Designing a minibinder against the Clp protease proteolytic subunit

The target is the proteolytic subunit of the ATP-dependent Clp protease, a machine that degrades proteins. The site is an exposed strand and the helical surface beside it, with a mix of aromatic, aliphatic and charged side chains.

Target sequence: MSSRDNSYANTDKKTLFLSDDVDNESIGKLTWSILQQIQEDDEKDEKEKDYKREPIKLYINSYGGSAYEMWGLIDIILNSKTPIYTYCTGSAMSAAFKIFLAGHKRFCYKHSTFMYHQISFWRSGKYQDLVEDREEMDWLNKKIEEYVIDRTNLTKDDIKEIREKKKDFYIHSDKAVKYGIVDEVL

Starting binder, 63 residues: SDLKYEERRRIRVRFNGEVLEVEADVLESDGIQSYIFAPGDDEDASVLAYVHSDDVELLPPAN

Backbone model:
């Protein structure tokens, strides 16, 4: 366990943190913990009449990371029978923003910052392999745009403007409810 | 959605800390741009830039 794992491994298993880059290690740890808790709830549903699942609370303070690593966790959150709430404590940017959006209920604080930008991708290789990679990137970008539009009040035109202005689109707590990013500012 | 369109254009690109002017295959679909170019003359060492950023700029046609 890390030197700060006491805050992660306290007596409440249903309080989790994404406080690092979105990568294979951080997502793997979260995914494992979430799946174990869902399985425990599934087992209790089978054994206990009228079992009520308590929500998993996922606290996020991250600048993002890998767009591929995020999808596995997003799918698990979206398909979870156990409620999963996401909280932005500091930053939820890029891939971390998209993970935050998967929460069944979504919260932030007065000083929270969100950021969306178009993905970018660089790869070296043989021309023919890069043609295939380009097709895969078109698919990934389309899925990302559809997901963000579906989970927020941002429109296709909003996404187009962000792309054309070549900007990191920052959203602060004062606009987060209006843009449909959070349910409540705490 | 918009039809995909590919053409060969000159670009200025910031790549590995250098600014290059090269010919690239440019694909544009629904306002999303990507570029395949060879920094040298070797197609086995080509680069895909799937970006919409200041790192790549389309240059006007040579005259």
């Amino acid at each position: 366990m890390s030197s700060r794992d006491n805050s992660y491994a306290n007596t409440d298993k249903k309080t989790l943190f994404l406080s690092d880059d979105v990568d294979n290690e951080s997502i793997g740890k979260l995914t494992w913990s979430i799946l174990q808790q869902i399985q425990e709830d599934d087992e209790k549903d089978e054994k206990e009449k009228d079992y009520k699942r308590e929500p998993i609370k996922l606290y996020i303070n991250s600048y993002g990371g890998s767009a591929y690593e995020m999808w596995g966790l997003i799918d698990i959150i979206l398909n979870s029978k156990t409620p999963i709430y996401t909280y932005c404590t500091g930053s939820a940017m890029s891939a971390a923003f998209k993970i935050f959006l998967a929460g069944h209920k979504r919260f932030c604080y007065k000083h929270s910052t969100f950021m969306y930008h178009q993905i970018s991708f660089w790869r070296s290789g043989k021309y023919q392999d890069l043609v295939e990679d380009r097709e895969e990137m078109d698919w990934l970008n389309k899925k990302i745009e559809e997901y963000v539009i579906d989970r927020t009040n941002l429109t296709k035109d909003d996404i187009k403007e962000i792309r054309e202005k070549k900007k990191d689109f920052y959203i602060h707590s004062d606009k987060a409810v209006k843009y449909g990013i959070v349910d409540e500012v705490l | 959605s918009d039809l995909k369109y590919e053409e060969r254009r000159r670009i200025r690109v910031r790549f590995n800390g250098e600014v290059l002017e090269v010919e690239a295959d440019v694909l544009e679909s629904d306002g999303i741009q990507s570029y395949i170019f060879a920094p040298g003359d070797d197609e086995d060492a080509s680069v895909l830039a799937y970006v919409h950023s200041d790192d790549v700029e389309l240059l006007p046609p040579a005259n």

All structures and binding outcomes here come from prediction, and nothing has been measured. Each mutant is compared with the parent, meaning the best design so far. Residues numbered above 100 are the target's, and the lower numbers are the binder's.

At the start, the binder's fourth strand pairs with the target's strand through backbone hydrogen bonds from S46, L48 and Y50 to G125, R123 and F121. Binder V13, F15, F37, V47 and A49 gather around target W122, while I36, L48 and Y50 lie against the helix running from Y127 past D138.

The first mutant has L to E at position 27 and D to T at position 54. The model estimates that binding drops sharply, and it finds no reliable complex. L27, on the binder's second strand, rests against target R134, whereas D54 only grazes K166 from a loop. Glutamate could pair with R134, but it also brings negative charge near D138. Either mutation may be responsible.

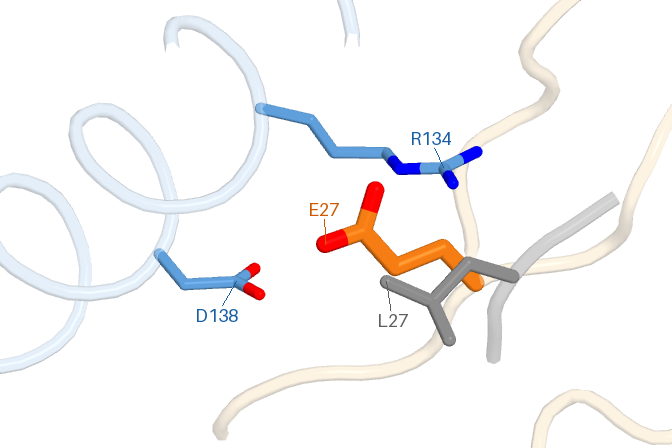
L to E at position 27, laid onto the parent's pose near R134 and D138, with the old side chain gray, the new one orange and target residues blue. The close-ups each come from a single predicted structure, whose polar contacts are dashed; the text follows the consensus of the predictions, so the two can differ.

Next come L to D at position 48 and H to D at position 52. For binding to the target, the pair is predicted to be detrimental. L48 nestles among F121, L130, D133 and R134. Aspartate keeps the backbone bond to R123 and adds a salt bridge to it, but of those four neighbors retains only L130. In the following loop, D52 loses the contact with R163. The salt bridge probably cannot repay the lost packing.

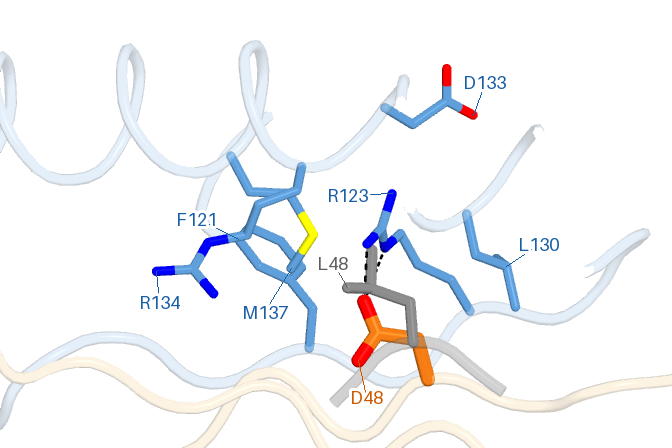
L to D at position 48, with target F121, R123, L130, D133, R134 and M137.

With A to R at position 49 and D to F at position 55, the mutant is a drop: predicted binding is far worse, with no dependable pose. Both original residues touch W122, one from the pairing strand and one from a loop. Two much larger side chains may crowd that tryptophan.

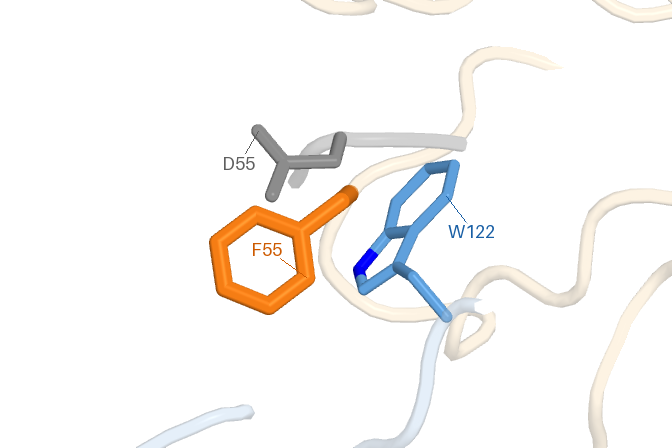
D to F at position 55, laid onto the parent's pose beside target W122.

Now take I to Y at position 32 and A to F at position 49. The complex is predicted to be less tight than the parent's. On the third strand, Y32 keeps isoleucine's contact with R163 and adds a hydrogen bond to E164. F49 still touches W122, but V13 and V51 no longer do, which suggests that the ring displaces its neighbors.

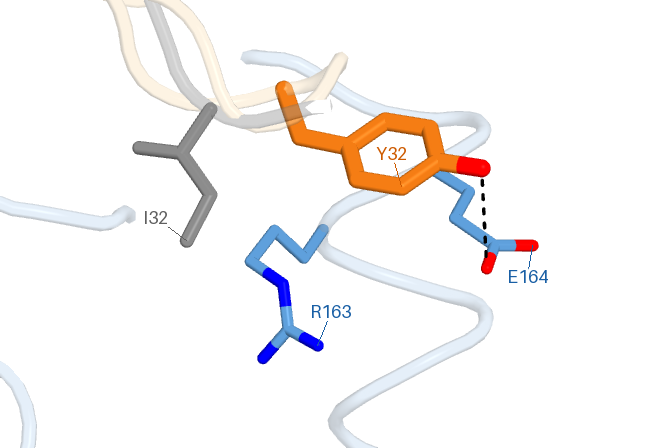
I to Y at position 32, with the old binder laid onto the new pose near target R163 and E164.

The next mutant carries L to Y at position 27 and S to K at position 53. The model estimates that these boost binding, so this becomes the parent. Where leucine leaned on R134, tyrosine packs against target Y127 and hydrogen-bonds to it. Loop residue 53 trades a backbone bond to K166 for packing on E164 and a hydrogen bond to its backbone. Lysine's reach and charge suit that acidic neighbor, and either mutation could supply the gain.

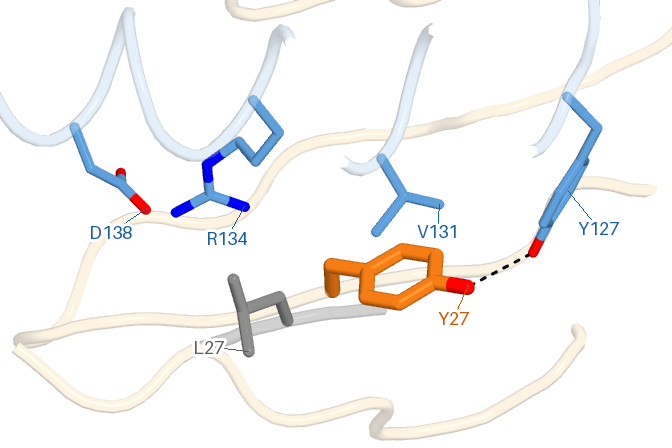
L to Y at position 27, with target Y127, V131, R134 and D138.

On this parent, we have Y to W at position 27 and S to A at position 46. The computed effect on binding is detrimental. Tryptophan lies against R134 and gives up both interactions with Y127, while several other contacts with R134 disappear. A46 keeps the strand bond to G125 and adds a contact with Y127, so position 27 looks the likelier cause.

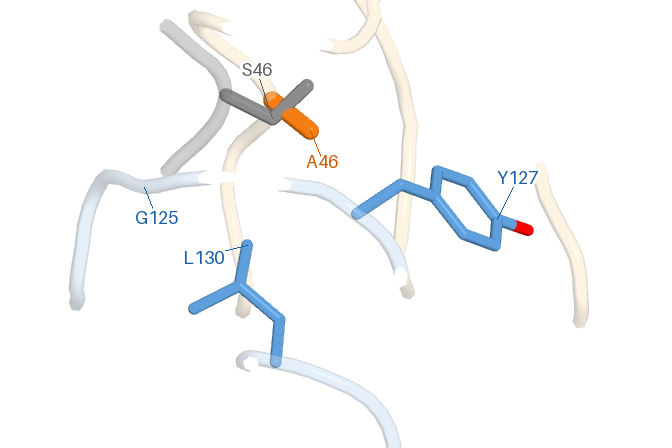
S to A at position 46, with target G125, Y127 and L130.

Combining G to Q at position 31 with Y to M at position 50 gives a mutant to discard, predicted to bind far worse and lacking a convincing pose. Y50 spans I119, F121, R134 and M137 and hydrogen-bonds to D138. Methionine has neither the flat ring nor the hydroxyl for that job. G31 hardly touches R163, though its loop may need glycine's flexibility.

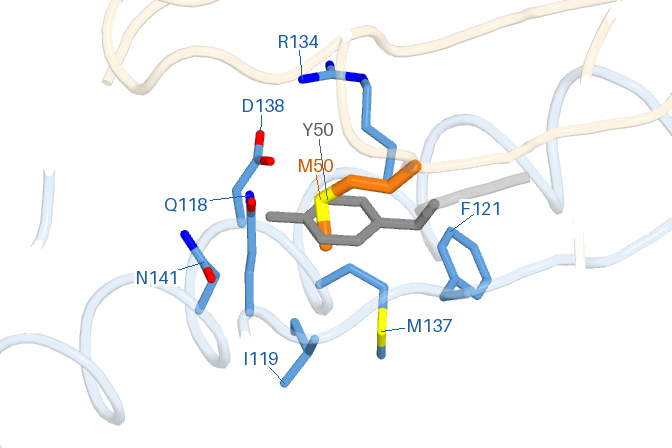
Y to M at position 50, with target Q118, I119, F121, R134, M137, D138 and N141.

Then come Q to R at position 33 and E to R at position 43. The modelled complex is tighter than the parent's, and both mutations carry forward. E43 only brushes the target around Y127 in the parent, whereas R43 packs on that ring and restores a backbone hydrogen bond seen in the starting design. Y27 shifts its packing to R134 while staying hydrogen-bonded to Y127. Position 33 goes from grazing R134 to no lasting contact, so R43 is the more visible explanation, although added positive charge may also matter.

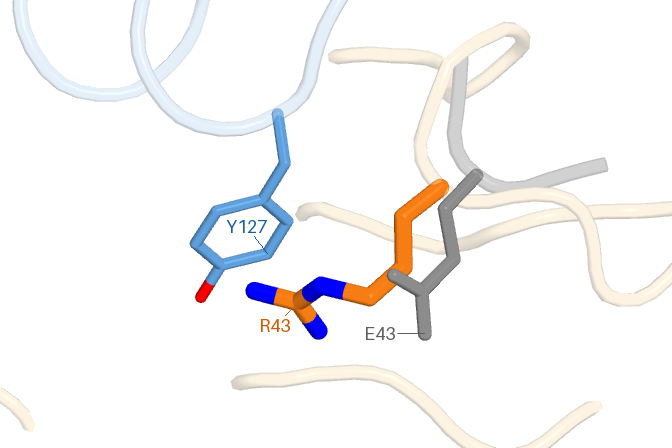
E to R at position 43, beside target Y127.

From there, the mutations are Y to H at position 27 and I to L at position 36. The model estimates that they diminish binding. Histidine stays against R134 but loses the hydrogen bond to Y127, perhaps because it is shorter. On the third strand, L36 touches the same Y127, L130 and V131 as isoleucine, though its different branching could fit less well.

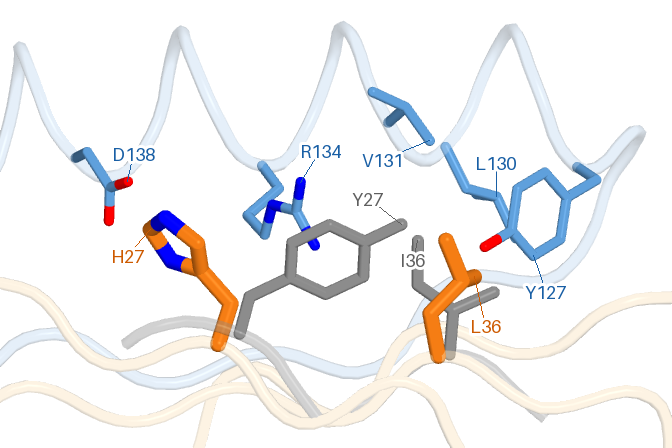
I to L at position 36 and Y to H at position 27, with target Y127, L130, V131, R134 and D138.

Another mutant returns Y to L at position 27 and changes H to N at position 52. This is also predicted to be detrimental to binding. Leucine keeps the R134 contact but cannot hydrogen-bond to Y127. Asparagine preserves histidine's bonds to the backbone of R163 and K166, yet no longer packs on K166. Each loss could contribute.

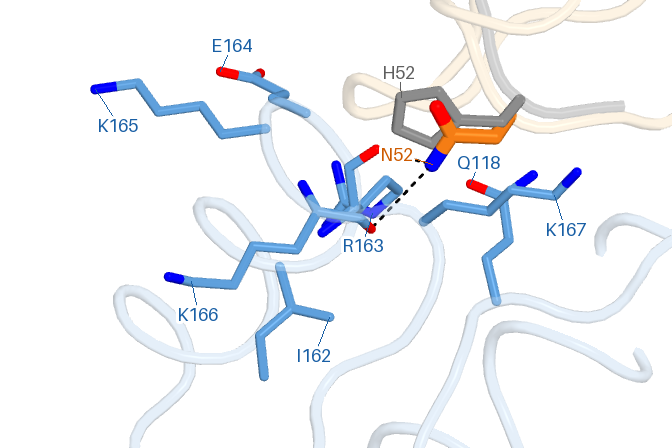
H to N at position 52, with target Q118, I162, R163, E164, K165, K166 and K167.

The mutant with D to W at position 25 and I to L at position 32 is a drop, with far worse predicted binding and no trustworthy pose. D25, on the second strand, touches Y127 and hydrogen-bonds to it, and I32 rests on R163. Swapping a small hydrogen-bond acceptor for bulky tryptophan seems the more disruptive change.

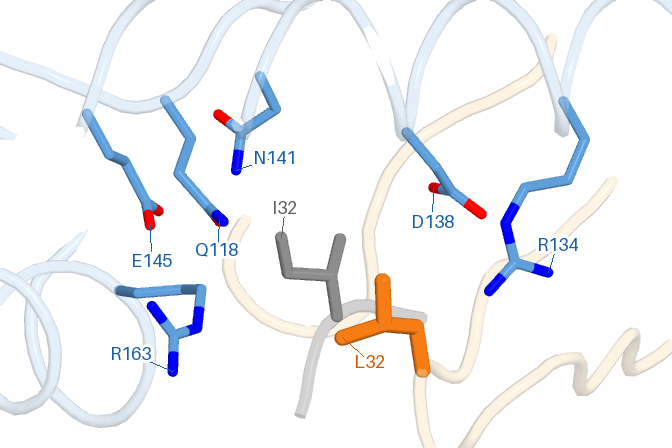
I to L at position 32, with target Q118, R134, D138, N141, E145 and R163.

Next are R to D at position 43 and Y to P at position 50. The complex is computed to be far weaker than the parent's, and its arrangement is uncertain. Aspartate lacks the long side chain that lay on Y127. Proline removes the ring at position 50 along with the backbone NH, so it probably disrupts pairing with F121 too.

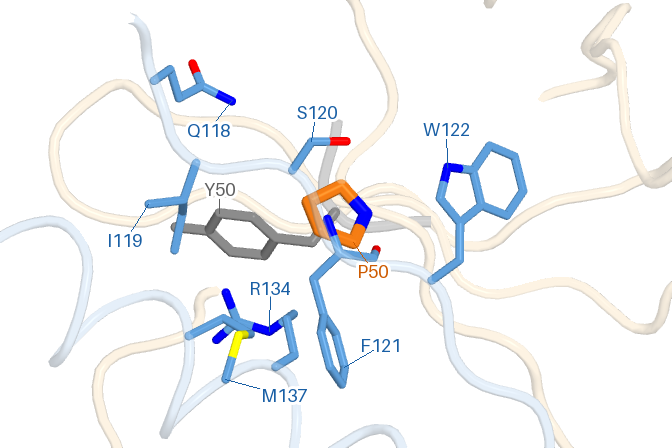
Y to P at position 50, laid onto the parent's pose near target Q118, I119, S120, F121, W122, R134 and M137.

For S to Q at position 29 with D to Q at position 55, the model estimates weaker binding. Q29, on the second strand, now packs on D138, which serine only grazed. Q55 just reaches S120, where aspartate had no persistent contact. V13 loses touch with W122, but the contacts offer little else to explain the decline.

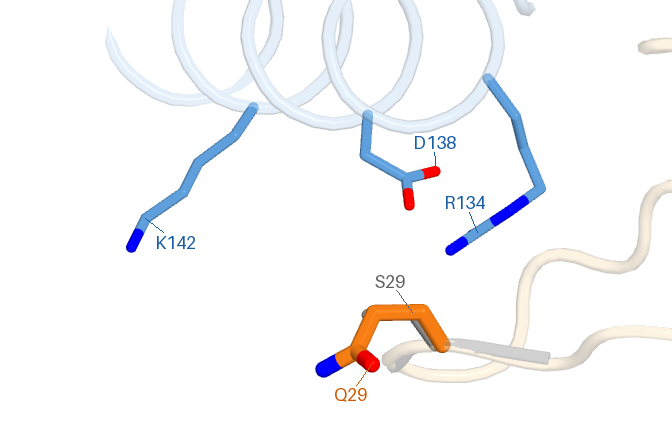
S to Q at position 29, with target R134, D138 and K142.

Now consider D to K at position 54 and D to L at position 55. The predicted effect on binding is severely detrimental, and no clear pose emerges. Neither aspartate holds a stable target contact, so lost contacts do not explain this. The two may shape their loop or complement the nearby target lysines.

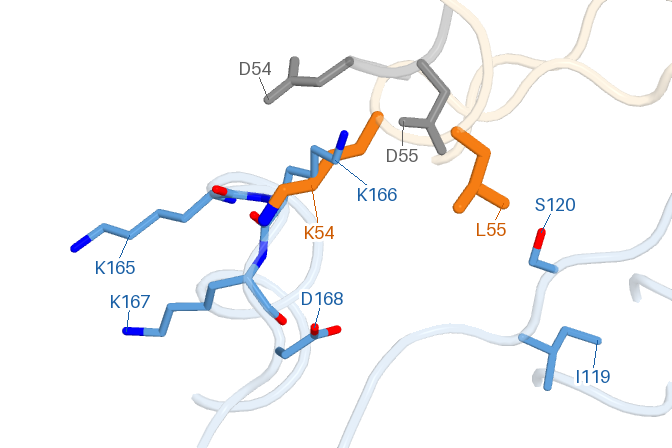
D to L at position 55 and D to K at position 54, laid onto the parent's pose near target I119, S120, K165, K166, K167 and D168.

With I to V at position 36 and H to Y at position 52, the mutant is another discard, expected to bind far worse and without a settled pose. Valine offers less surface to Y127, L130 and V131. Tyrosine may be too long to reproduce histidine's bonds to the backbone of R163 and K166.

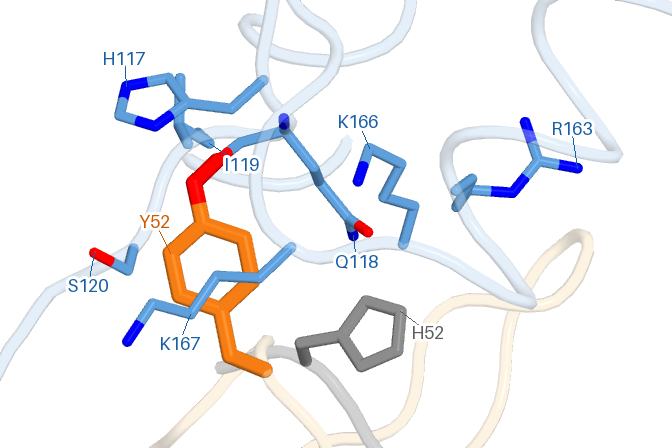
H to Y at position 52, with target H117, Q118, I119, S120, R163, K166 and K167.

The following mutant has L to I at position 3 and S to D at position 46. Its modelled complex is looser than the parent's. Near the binder's N-terminus, I3 keeps the contact with E135 and adds R134. D46 retains the backbone bond to G125, but R43 lets go of Y127 and D44 of K126. A charge at position 46 may unsettle that adjoining loop.

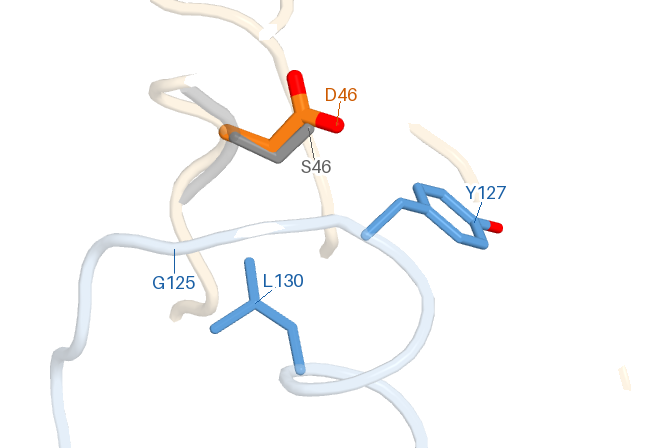
S to D at position 46, with target G125, Y127 and L130.

For I to A at position 36 with D to N at position 55, the model estimates a steep loss of binding and cannot place the binder reliably. Alanine would leave a gap against Y127, L130 and V131. N55 replaces a residue with no regular target contact, but it removes a charge and may share the blame.

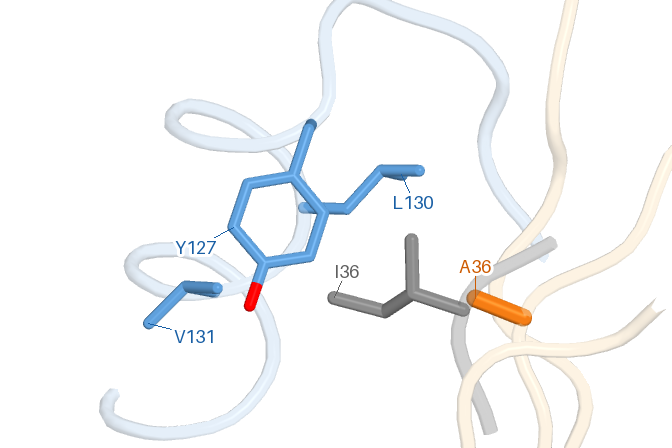
I to A at position 36, with target Y127, L130 and V131.

Then there are F to L at position 15 and S to A at position 46. For binding, the pair is predicted to be roughly neutral, so the parent stays. On the first strand, leucine covers W122 as phenylalanine did. A46 keeps its bond to G125 and picks up Y127, while D44 loses K126. This tolerance of alanine supports the suspicion that W27 hurt the earlier mutant containing A46.

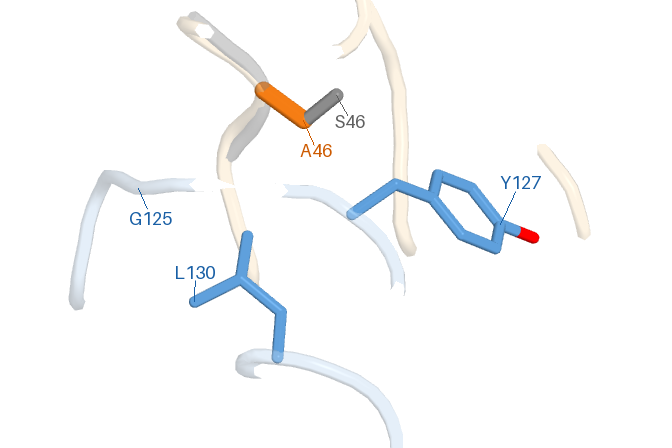
S to A at position 46, with target G125, Y127 and L130.

The best design overall carries L to Y at position 27, Q to R at position 33, E to R at position 43 and S to K at position 53. It is predicted to bind far better than the start, with a confidently modelled interface in which K53 forms a salt bridge to E164.

Final sequence: SDLKYEERRRIRVRFNGEVLEVEADVYESDGIRSYIFAPGDDRDASVLAYVHKDDVELLPPAN

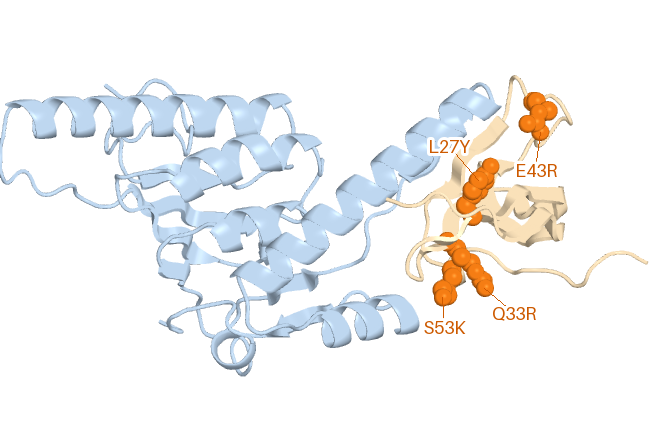
The whole final complex, with the target pale blue, the binder pale orange and side chains that differ from the start as orange spheres.

So what does this target want? Mutations came in pairs, so individual preferences are inferences. The predictions favor a strand pairing with target F121, R123 and G125, with a small uncharged residue at binder position 46, leucine at 48 and tyrosine at 50, whose hydroxyl reaches D138. Around W122 they favor a hydrophobic cluster with alanine at 49 and either phenylalanine or leucine at 15.

On the helix, the predictions favor I36 against Y127, L130 and V131, with D25 and Y27 hydrogen-bonding to Y127 and R43 lying against it. At the other end, they favor H52 bonding to the backbone of R163 and K166, and K53 beside E164. They argue against charge at 46 or 48, bulk at 25 or 49, a smaller residue at 36 and replacing Y27 or Y50. D54 and D55 are also best left alone, since every mutant that changed either has weaker predicted binding despite how little they touch the target.